Designing a minibinder against a Desulfatibacillum thioesterase superfamily protein

The binder covers a patch of strands and adjoining loops on the target, a thioesterase superfamily protein from Desulfatibacillum. The strands display mostly nonpolar side chains, while the loops and margins carry several lysines and a glutamate. All structures and binding effects described here come from computation and are not experimental findings.

Target sequence: MKKLNPAYVDYFSEYVNACPFFQLMSIHLDGVRYGKSYLDLEIHPKHMQPFGIIHGGVCASLVEAGVFWAVHSQIPDDVGLTTVELKLNYMAAVSTGSLRVNGDCLKVGKTLCLGQAHVTDAKGRDVAHGTATLMLLPNKVVDMPDLPQKFID

Starting binder sequence: GFSAAFFNSSGFNFFLKNFLASMGLEEAKDLVEWLEKVLEDDEDDDDDDEDDEAEREFTKQLLSFLYQHFGIPSN

Predicted complex (target, then binder):
């Protein structure tokens, strides 16, 4: 069984959390394990749709990120990913507090990958669920200096 | 599994066009070579199922768009 290198996860998570989109959305990648991802988001007025509940686009961003990093944890270190399809079910309105994301890799194919993610509120109530199909890219995604080895024994 | 209906939809075709617009010729050639190899290796696989067929269809459609868009000779 392959194991993710903790040094890789720490390095990569810092890089991801510094990206402009995560900063803009206040999305935080909390952890990654083999086939799993964990994210959170503190709800802020900027996340509101006009009628005062969290915008569906925030849930879409959370589901995509959850799937993306869960799938990413199971693919080779010289292969990238891009999202092809995202499908969502909005399950409950929320306007305050925080959101938790649990992402799961469901399948790594030869060209396509499948994952799912659950978004829950601070009380564990289901807020959104979705799936995403990702495409494998044979080129590395980003050249990061001194990136640790992805997998260890 | 994978959604075969999506891979024939207008949404998927829009994705392919935008994805291709972000790619240069050398990247496209590298991707074509890789996808062709994936299809070759798949000929020897005895574990075909509905997901393998959908994935193979995706790969063939992507190759078709790459050949046409970049003017790459098909095999």
């Amino acid at each position: 069984m392959k194991k993710l290198n903790p040094a890789y996860v720490d390095y990569f998570s810092e890089y991801v959390n510094a990206c402009p989109f995560f900063q803009l959305m206040s999305i935080h990648l909390d952890g990654v394990r083999y086939g799993k991802s964990y994210l959170d988001l503190e709800i802020h007025p900027k996340h509101m749709q006009p009628f005062g509940i969290i915008h569906g686009g925030v849930c879409a961003s959370l589901v995509e990120a959850g799937v993306f990093w869960a799938v990413h944890s199971q693919i080779p270190d010289d292969v990238g990913l891009t999202t092809v399809e995202l499908k969502l079910n909005y399950m409950a309105a929320v306007s305050t507090g925080s959101l938790r994301v649990n992402g799961d890799c469901l399948k790594v194919g030869k060209t396509l990958c499948l994952g799912q993610a659950h978004v829950t509120d601070a009380k564990g109530r289901d807020v959104a669920h979705g799936t995403a199909t990702l495409m494998l890219l044979p080129n590395k995604v980003v050249d990061m200096p001194d990136l640790p080895q992805k997998f260890i024994d | 599994g994978f959604s075969a209906a999506f891979f024939n939809s207008s949404g998927f075709n829009f994705f392919l066009k935008n994805f291709l617009a972000s790619m240069g010729l050398e990247e496209a050639k590298d991707l074509v070579e890789w996808l062709e190899k994936v299809l070759e290796d798949d000929e020897d696989d005895d574990d075909d199922d509905e997901d393998d067929e959908a994935e193979r269809e995706f790969t063939k459609q992507l190759l078709s768009f790459l050949y046409q868009h970049f003017g790459i000779p098909s095999n």

The binder has 75 residues and four helices, so any residue numbered above 75 belongs to the target. At the start, binder residues F2, F6, F7, F15, F19, F58 and L62 cover a strand surface that includes target residues V84, L112 and M135. Helix 3 lies against K110, T111 and P138, and E55 in helix 4 hydrogen-bonds to the target backbone from K110 to L112. Each mutant is made from, and compared with, the current lead, which is initially the starting design.

1. L62R is predicted to be very harmful. In the lead, L62 of helix 4 rests against the target's M135; with arginine there, the binder can no longer be placed reliably on the target. A likely reason is that a charged group is costly to bury beside a nonpolar methionine. The starting design remains the lead.

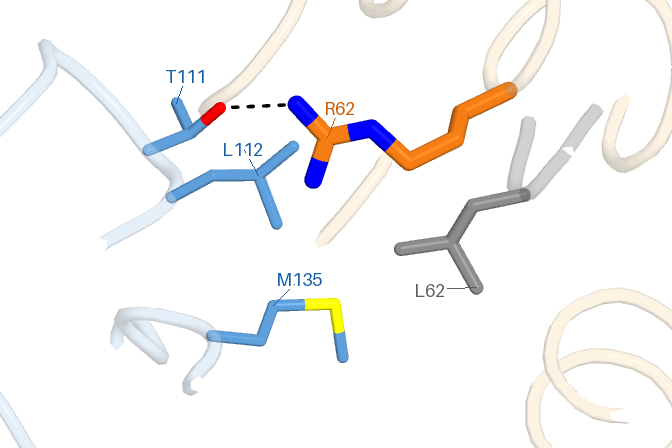
L62R near target residues T111, L112 and M135, with the old side chain in gray, the new one in orange and the target's residues in blue. Only one of the repeated predictions is pictured each time, with dashes for its possible hydrogen bonds; only those that persist from model to model count as bonds in the text.

2. S3Y+D42L+E55L is predicted to destabilize the complex severely, leaving no dependable binding arrangement. In the lead, S3 grazes E85, D42 forms a salt bridge with K110, and E55 hydrogen-bonds to T111 and to the backbone of K110, T111 and L112. A leucine side chain cannot make those bonds, so E55L is the natural suspect, although three simultaneous changes cannot establish this. None is kept.

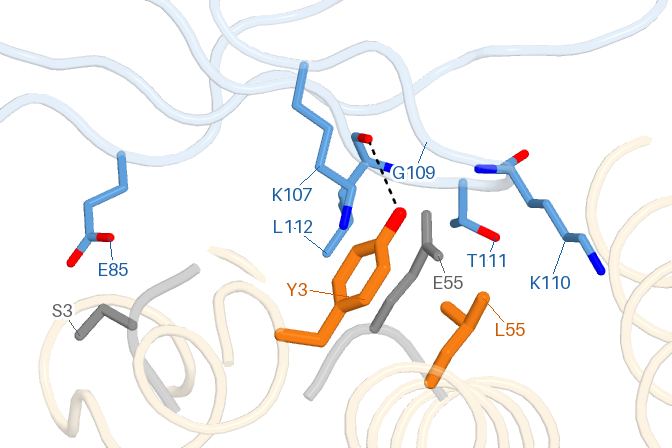
E55L and S3Y, with target residues E85, K107 and G109 through L112.

3. D41E is predicted to be harmless, with no real gain. D41 in helix 3 has no consistent contact with the target, and the longer glutamate only brushes K110. Keeping the charge at a peripheral position apparently changes little, and the lead stands.

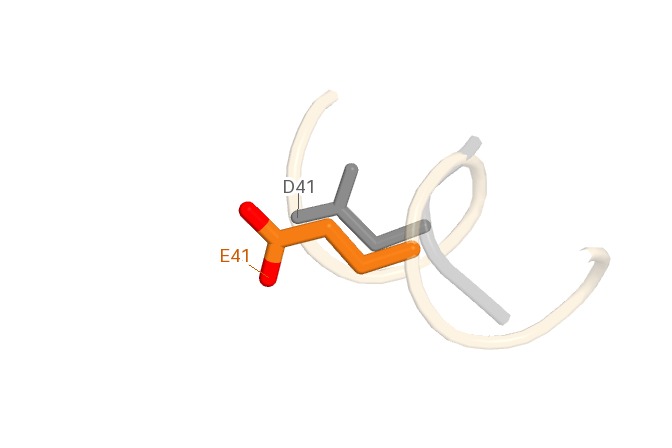
D41E, with no target residue close enough to be drawn.

4. S3D+F19L+W34F is predicted to stabilize the complex and becomes the current lead. In the N-terminal loop, D3 gains a salt bridge with K87, though it also sits near the like charge of E85. The other two side chains shrink: L19 keeps M135 but gives up L137, and F34 keeps L136 and P138 but gives up T111. F6 also loses V84. The new ion pair may outweigh the lost packing, or the smaller residues may fit better; the contributions cannot be separated.

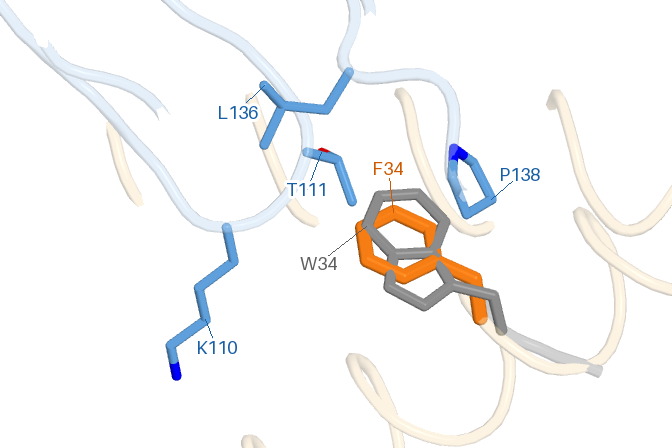
W34F, with target residues K110, T111, L136 and P138.

5. D30E+V38A+D48P is predicted to be helpful, and all three substitutions are carried forward. In helix 3, D30 only skims P138 and N139, whereas the longer E30 hydrogen-bonds to N139. A38 makes less contact with K110 and T111 than valine did, but L35 now meets T111 and D41 meets K110, while E55 loses its packing against K110. The smaller residue may let the helix settle closer. Position 48 stays off the target, so any benefit from proline would be indirect, perhaps a stiffer loop.

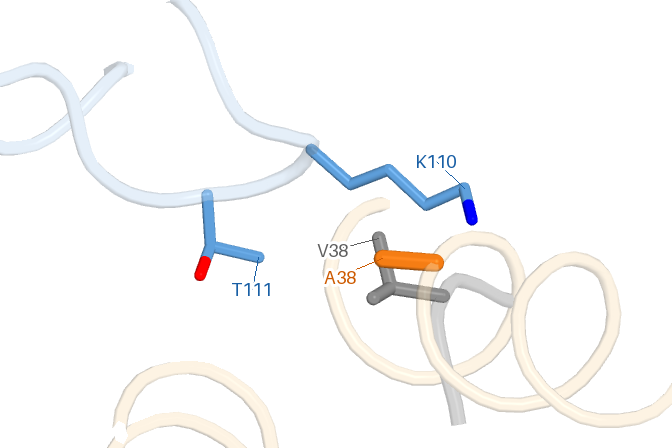
V38A beside target residues K110 and T111.

6. D3E+F6Y+E27K is predicted to be harmful. E3 loses the salt bridge with K87, and reversing the charge at position 27 in helix 3 removes another with K140. Y6 keeps its contact with E85, reaches L112 and hydrogen-bonds to T133, but F7 loses L112 and L31 loses M135. These losses plausibly outweigh the gains, which include a bridge from D51 to K107. The lead is unchanged.

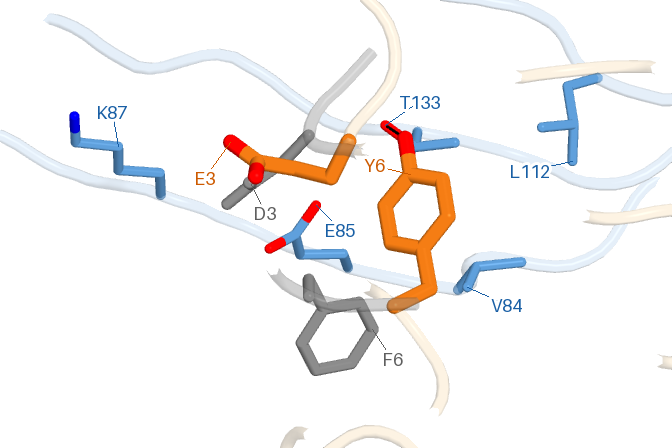
F6Y and D3E among target residues V84, E85, K87, L112 and T133.

7. The combination L19F+E30D+L31F, which restores two starting residues and enlarges a third, is predicted to destabilize the complex. F19 regains L137, and F31 touches M135 and P138 as leucine did. However, D30 gives up the hydrogen bond to N139, and L62 loses M135. Two added rings may crowd the methionine, or the missing bond may be responsible. The mutant is set aside.

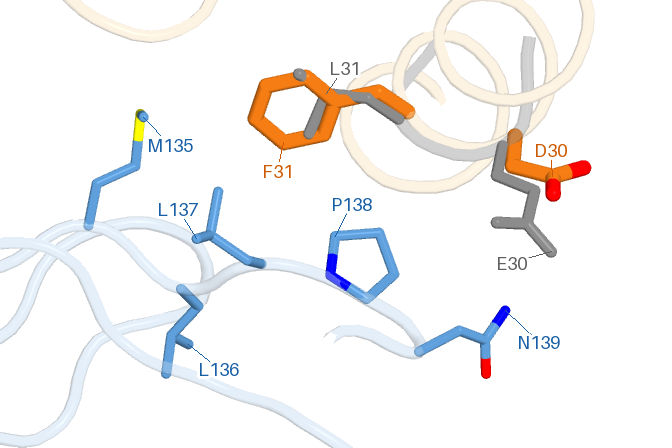
L31F and E30D alongside target residues M135 through N139.

8. D42L alone is predicted to stabilize the complex. Position 42 in helix 3 trades its salt bridge with K110 for nonpolar contact with the same lysine, whose long hydrocarbon stem can suit a leucine. Neighboring D41 takes over the bridge, and F58 gains contact with T111. K110 thus has a partner for both stem and charge, which probably explains the gain. This mutant becomes the current lead, and it suggests that D42L was not the problem in mutant 2.

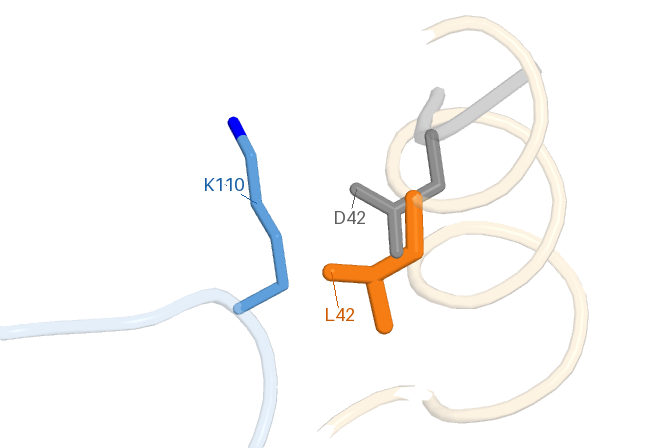
D42L next to target residue K110.

9. F15W is predicted to be harmless but no better than the lead. In helix 2, tryptophan retains the contact with V84, extends to M135 and hydrogen-bonds to the backbone of T83, which phenylalanine cannot do. The added contacts do not explain the flat result, and F15 stays.

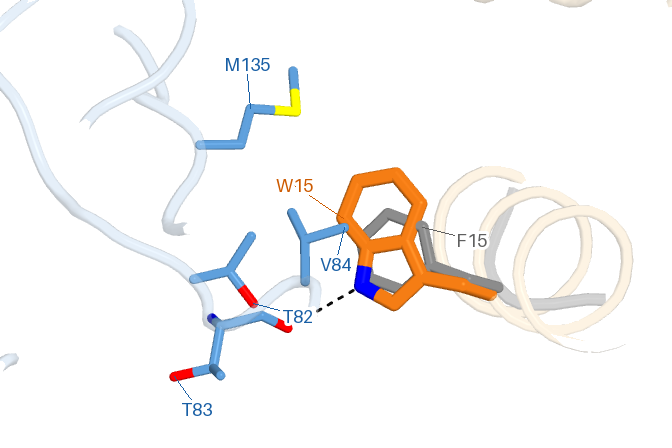
F15W, with target residues T82, T83, V84 and M135.

10. F12E is predicted to be harmful and is not adopted. F12 in helix 2 lies against V84, while glutamate makes no lasting target contact. F6 picks up V84, but D3 loses its packing against K87 and F58 loses T111. These scattered changes suggest that a charge in place of the ring disturbs how the binder's helices sit, beyond removing one contact.

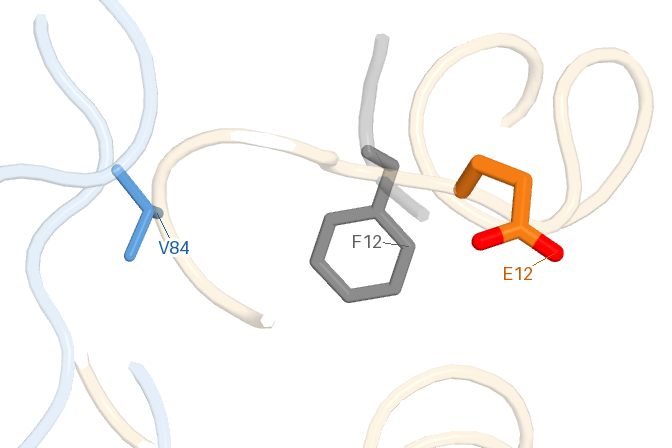
F12E near target residue V84.

11. F6N+L31A+F58W is predicted to destabilize the complex. N6 and A31 retain only glancing contact with E85 and P138, respectively, and position 31 loses M135. In helix 4, W58 keeps L112 and M135 but exchanges T111 for V84. F12 loses V84 and E30 its bond to N139, although a few contacts form elsewhere. Thinner nonpolar coverage is a plausible cause, but no single substitution can be blamed. The lead stands.

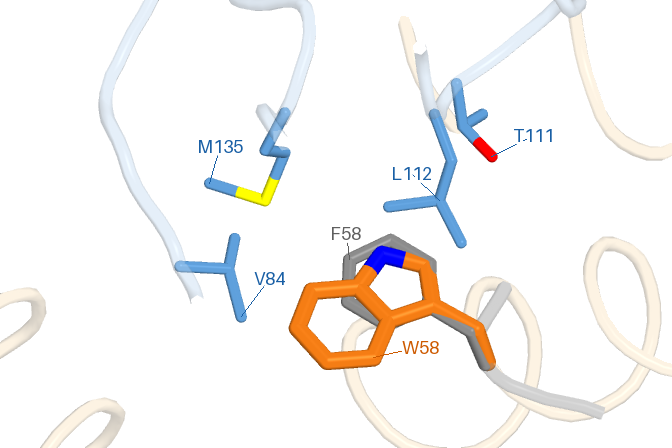
F58W among target residues V84, T111, L112 and M135.

12. D41E, now made beside L42, is again predicted to be harmless. This time aspartate and glutamate both lie against K110 and form a salt bridge with it. Either length evidently reaches the flexible lysine, and D41 is retained.

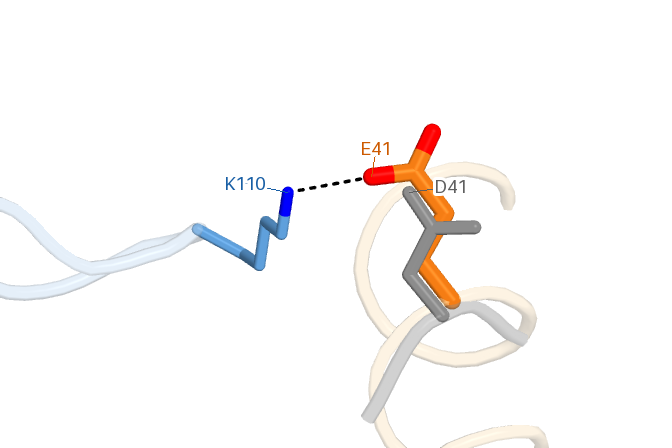
D41E beside target residue K110.

13. D52E is predicted to leave the complex about as stable as before. D52 in helix 4 pairs with K107; E52 makes no regular target contact, but D51 forms a bridge to that lysine instead. Neighboring acids seem able to stand in for one another, and the lead does not change.

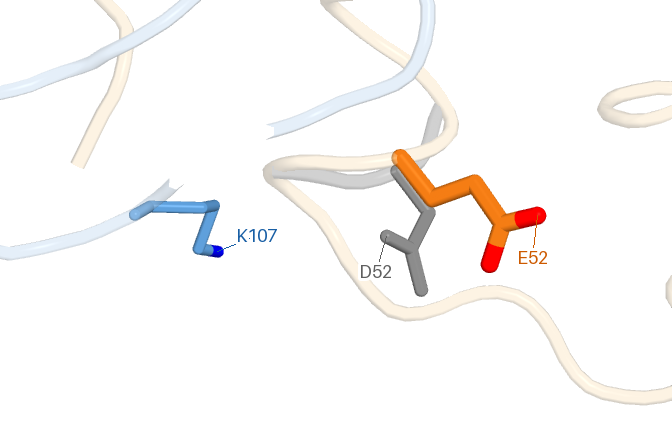
D52E, with target residue K107.

14. F7S+L31Y+F58W is predicted to be harmful. Y31 keeps M135 and P138, adds L137 and hydrogen-bonds to the backbone of L136. However, S7 in helix 1 gives up L112, and W58 holds only L112, losing T111 and M135. The D3 bridge to K87 and the F12 contact with V84 also disappear. New contacts from L16 and L19 apparently cannot make up for these losses, and the mutant is dropped.

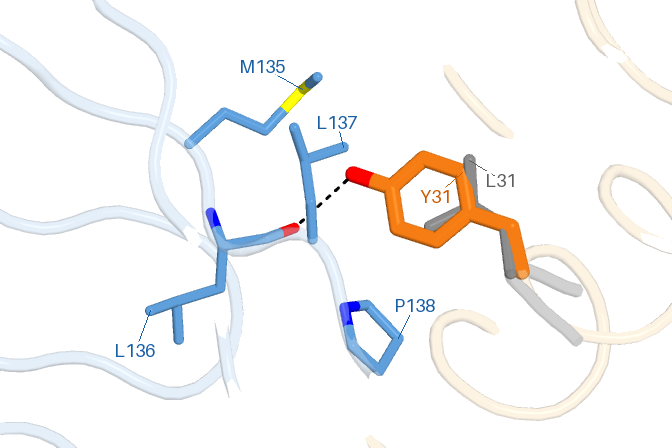
L31Y against target residues M135, L136, L137 and P138.

15. L62M is predicted to be harmless, though it offers no advantage. Methionine meets the target's M135 just as leucine does, while E30 loses its hydrogen bond to N139. Together with mutant 1, this suggests that position 62 needs nonpolar character more than an exact shape. Leucine stays.

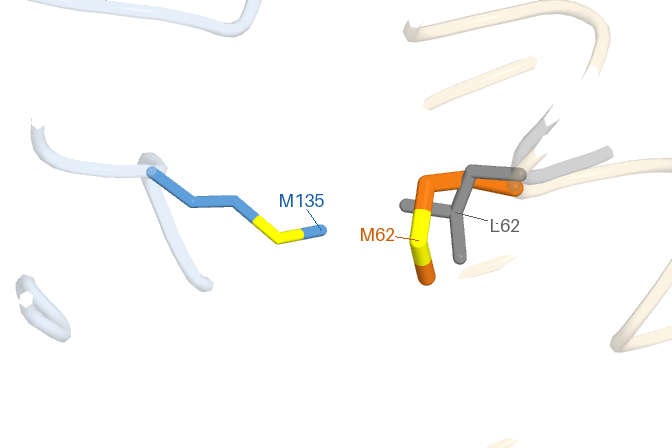
L62M next to target residue M135.

16. F6I+F34D+L35S is predicted to destabilize the complex. I6 still touches E85, but D34 keeps only P138, losing L136, and S35 no longer reaches T111. The likeliest explanation is that two small polar residues strip helix 3 of part of its nonpolar face, though I6 may contribute. The lead is retained.

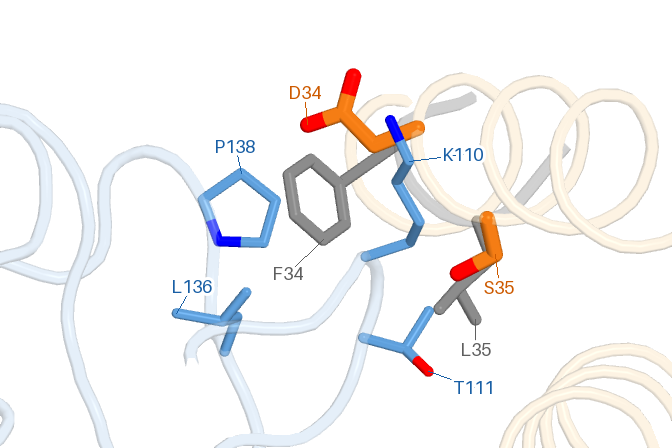
F34D and L35S, with target residues K110, T111, L136 and P138.

17. F15W+L20R is predicted to be helpful and becomes the lead. W15 again contacts V84 and M135 and bonds to the T83 backbone, while F12 loses V84. Since F15W alone made no difference to the same lead, the gain appears to require L20R, by itself or together with tryptophan. Neither leucine nor arginine at this helix 2 position has a persistent target contact, so the contacts do not explain the benefit.

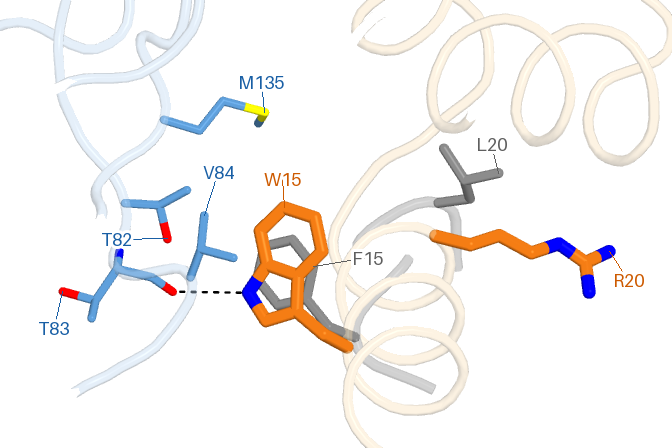
F15W and L20R, with target residues T82, T83, V84 and M135.

The best design overall is mutant 17, which carries S3D+F15W+F19L+L20R+D30E+W34F+V38A+D42L+D48P. It is predicted to form a far more stable complex than the starting design, and its interface is modelled with confidence.

Final binder sequence: GFDAAFFNSSGFNFWLKNLRASMGLEEAKELVEFLEKALEDLEDDDDPDEDDEAEREFTKQLLSFLYQHFGIPSN

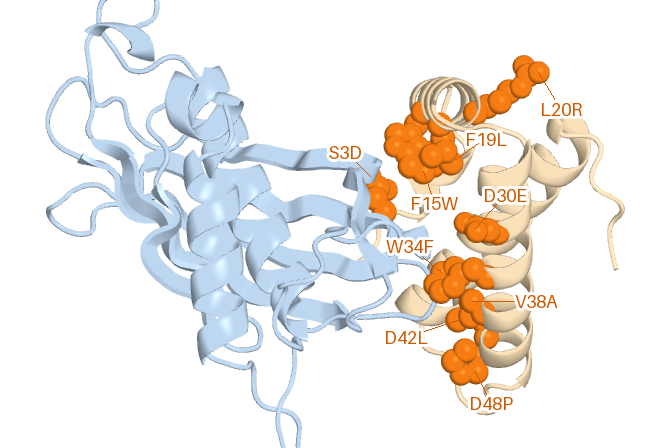
The whole final complex, with the target in pale blue, the binder in pale orange and the side chains that differ from the start as orange spheres.

On this target, the predictions favor a broad nonpolar face over the strands. Binder residues F2, F7 and F58 cover L112; F6 and W15 cover V84; and W15, L19, F58 and L62 surround M135. Position 62 accepts leucine or methionine, and position 15 phenylalanine or tryptophan. Along helix 3, the favored set is L31 and F34 at P138, L35 at T111, and a small A38 with a nonpolar L42 at K110. Most of these preferences come from combined substitutions or unchanged positions and remain tentative.

Around that face, the predictions favor polar groups with specific partners. E55 bonds to the backbone from K110 to L112, and T59 bonds to T111. Acidic residues serve the target's lysines: D3 at K87, E27 at K140, either acid at position 41 near K110, and a cluster of D49, D51 and D52 at K107.

The changes best avoided are arginine at position 62 and glutamate at position 12, each predicted to be harmful alone. Evidence from combinations also argues against removing E55, reversing the charge at 27, placing tryptophan at 58, or putting small polar residues at 6, 7, 34 and 35. Extra bulk or an added hydrogen bond does not by itself ensure a predicted gain, so each substitution is best judged together with the contacts it shifts elsewhere.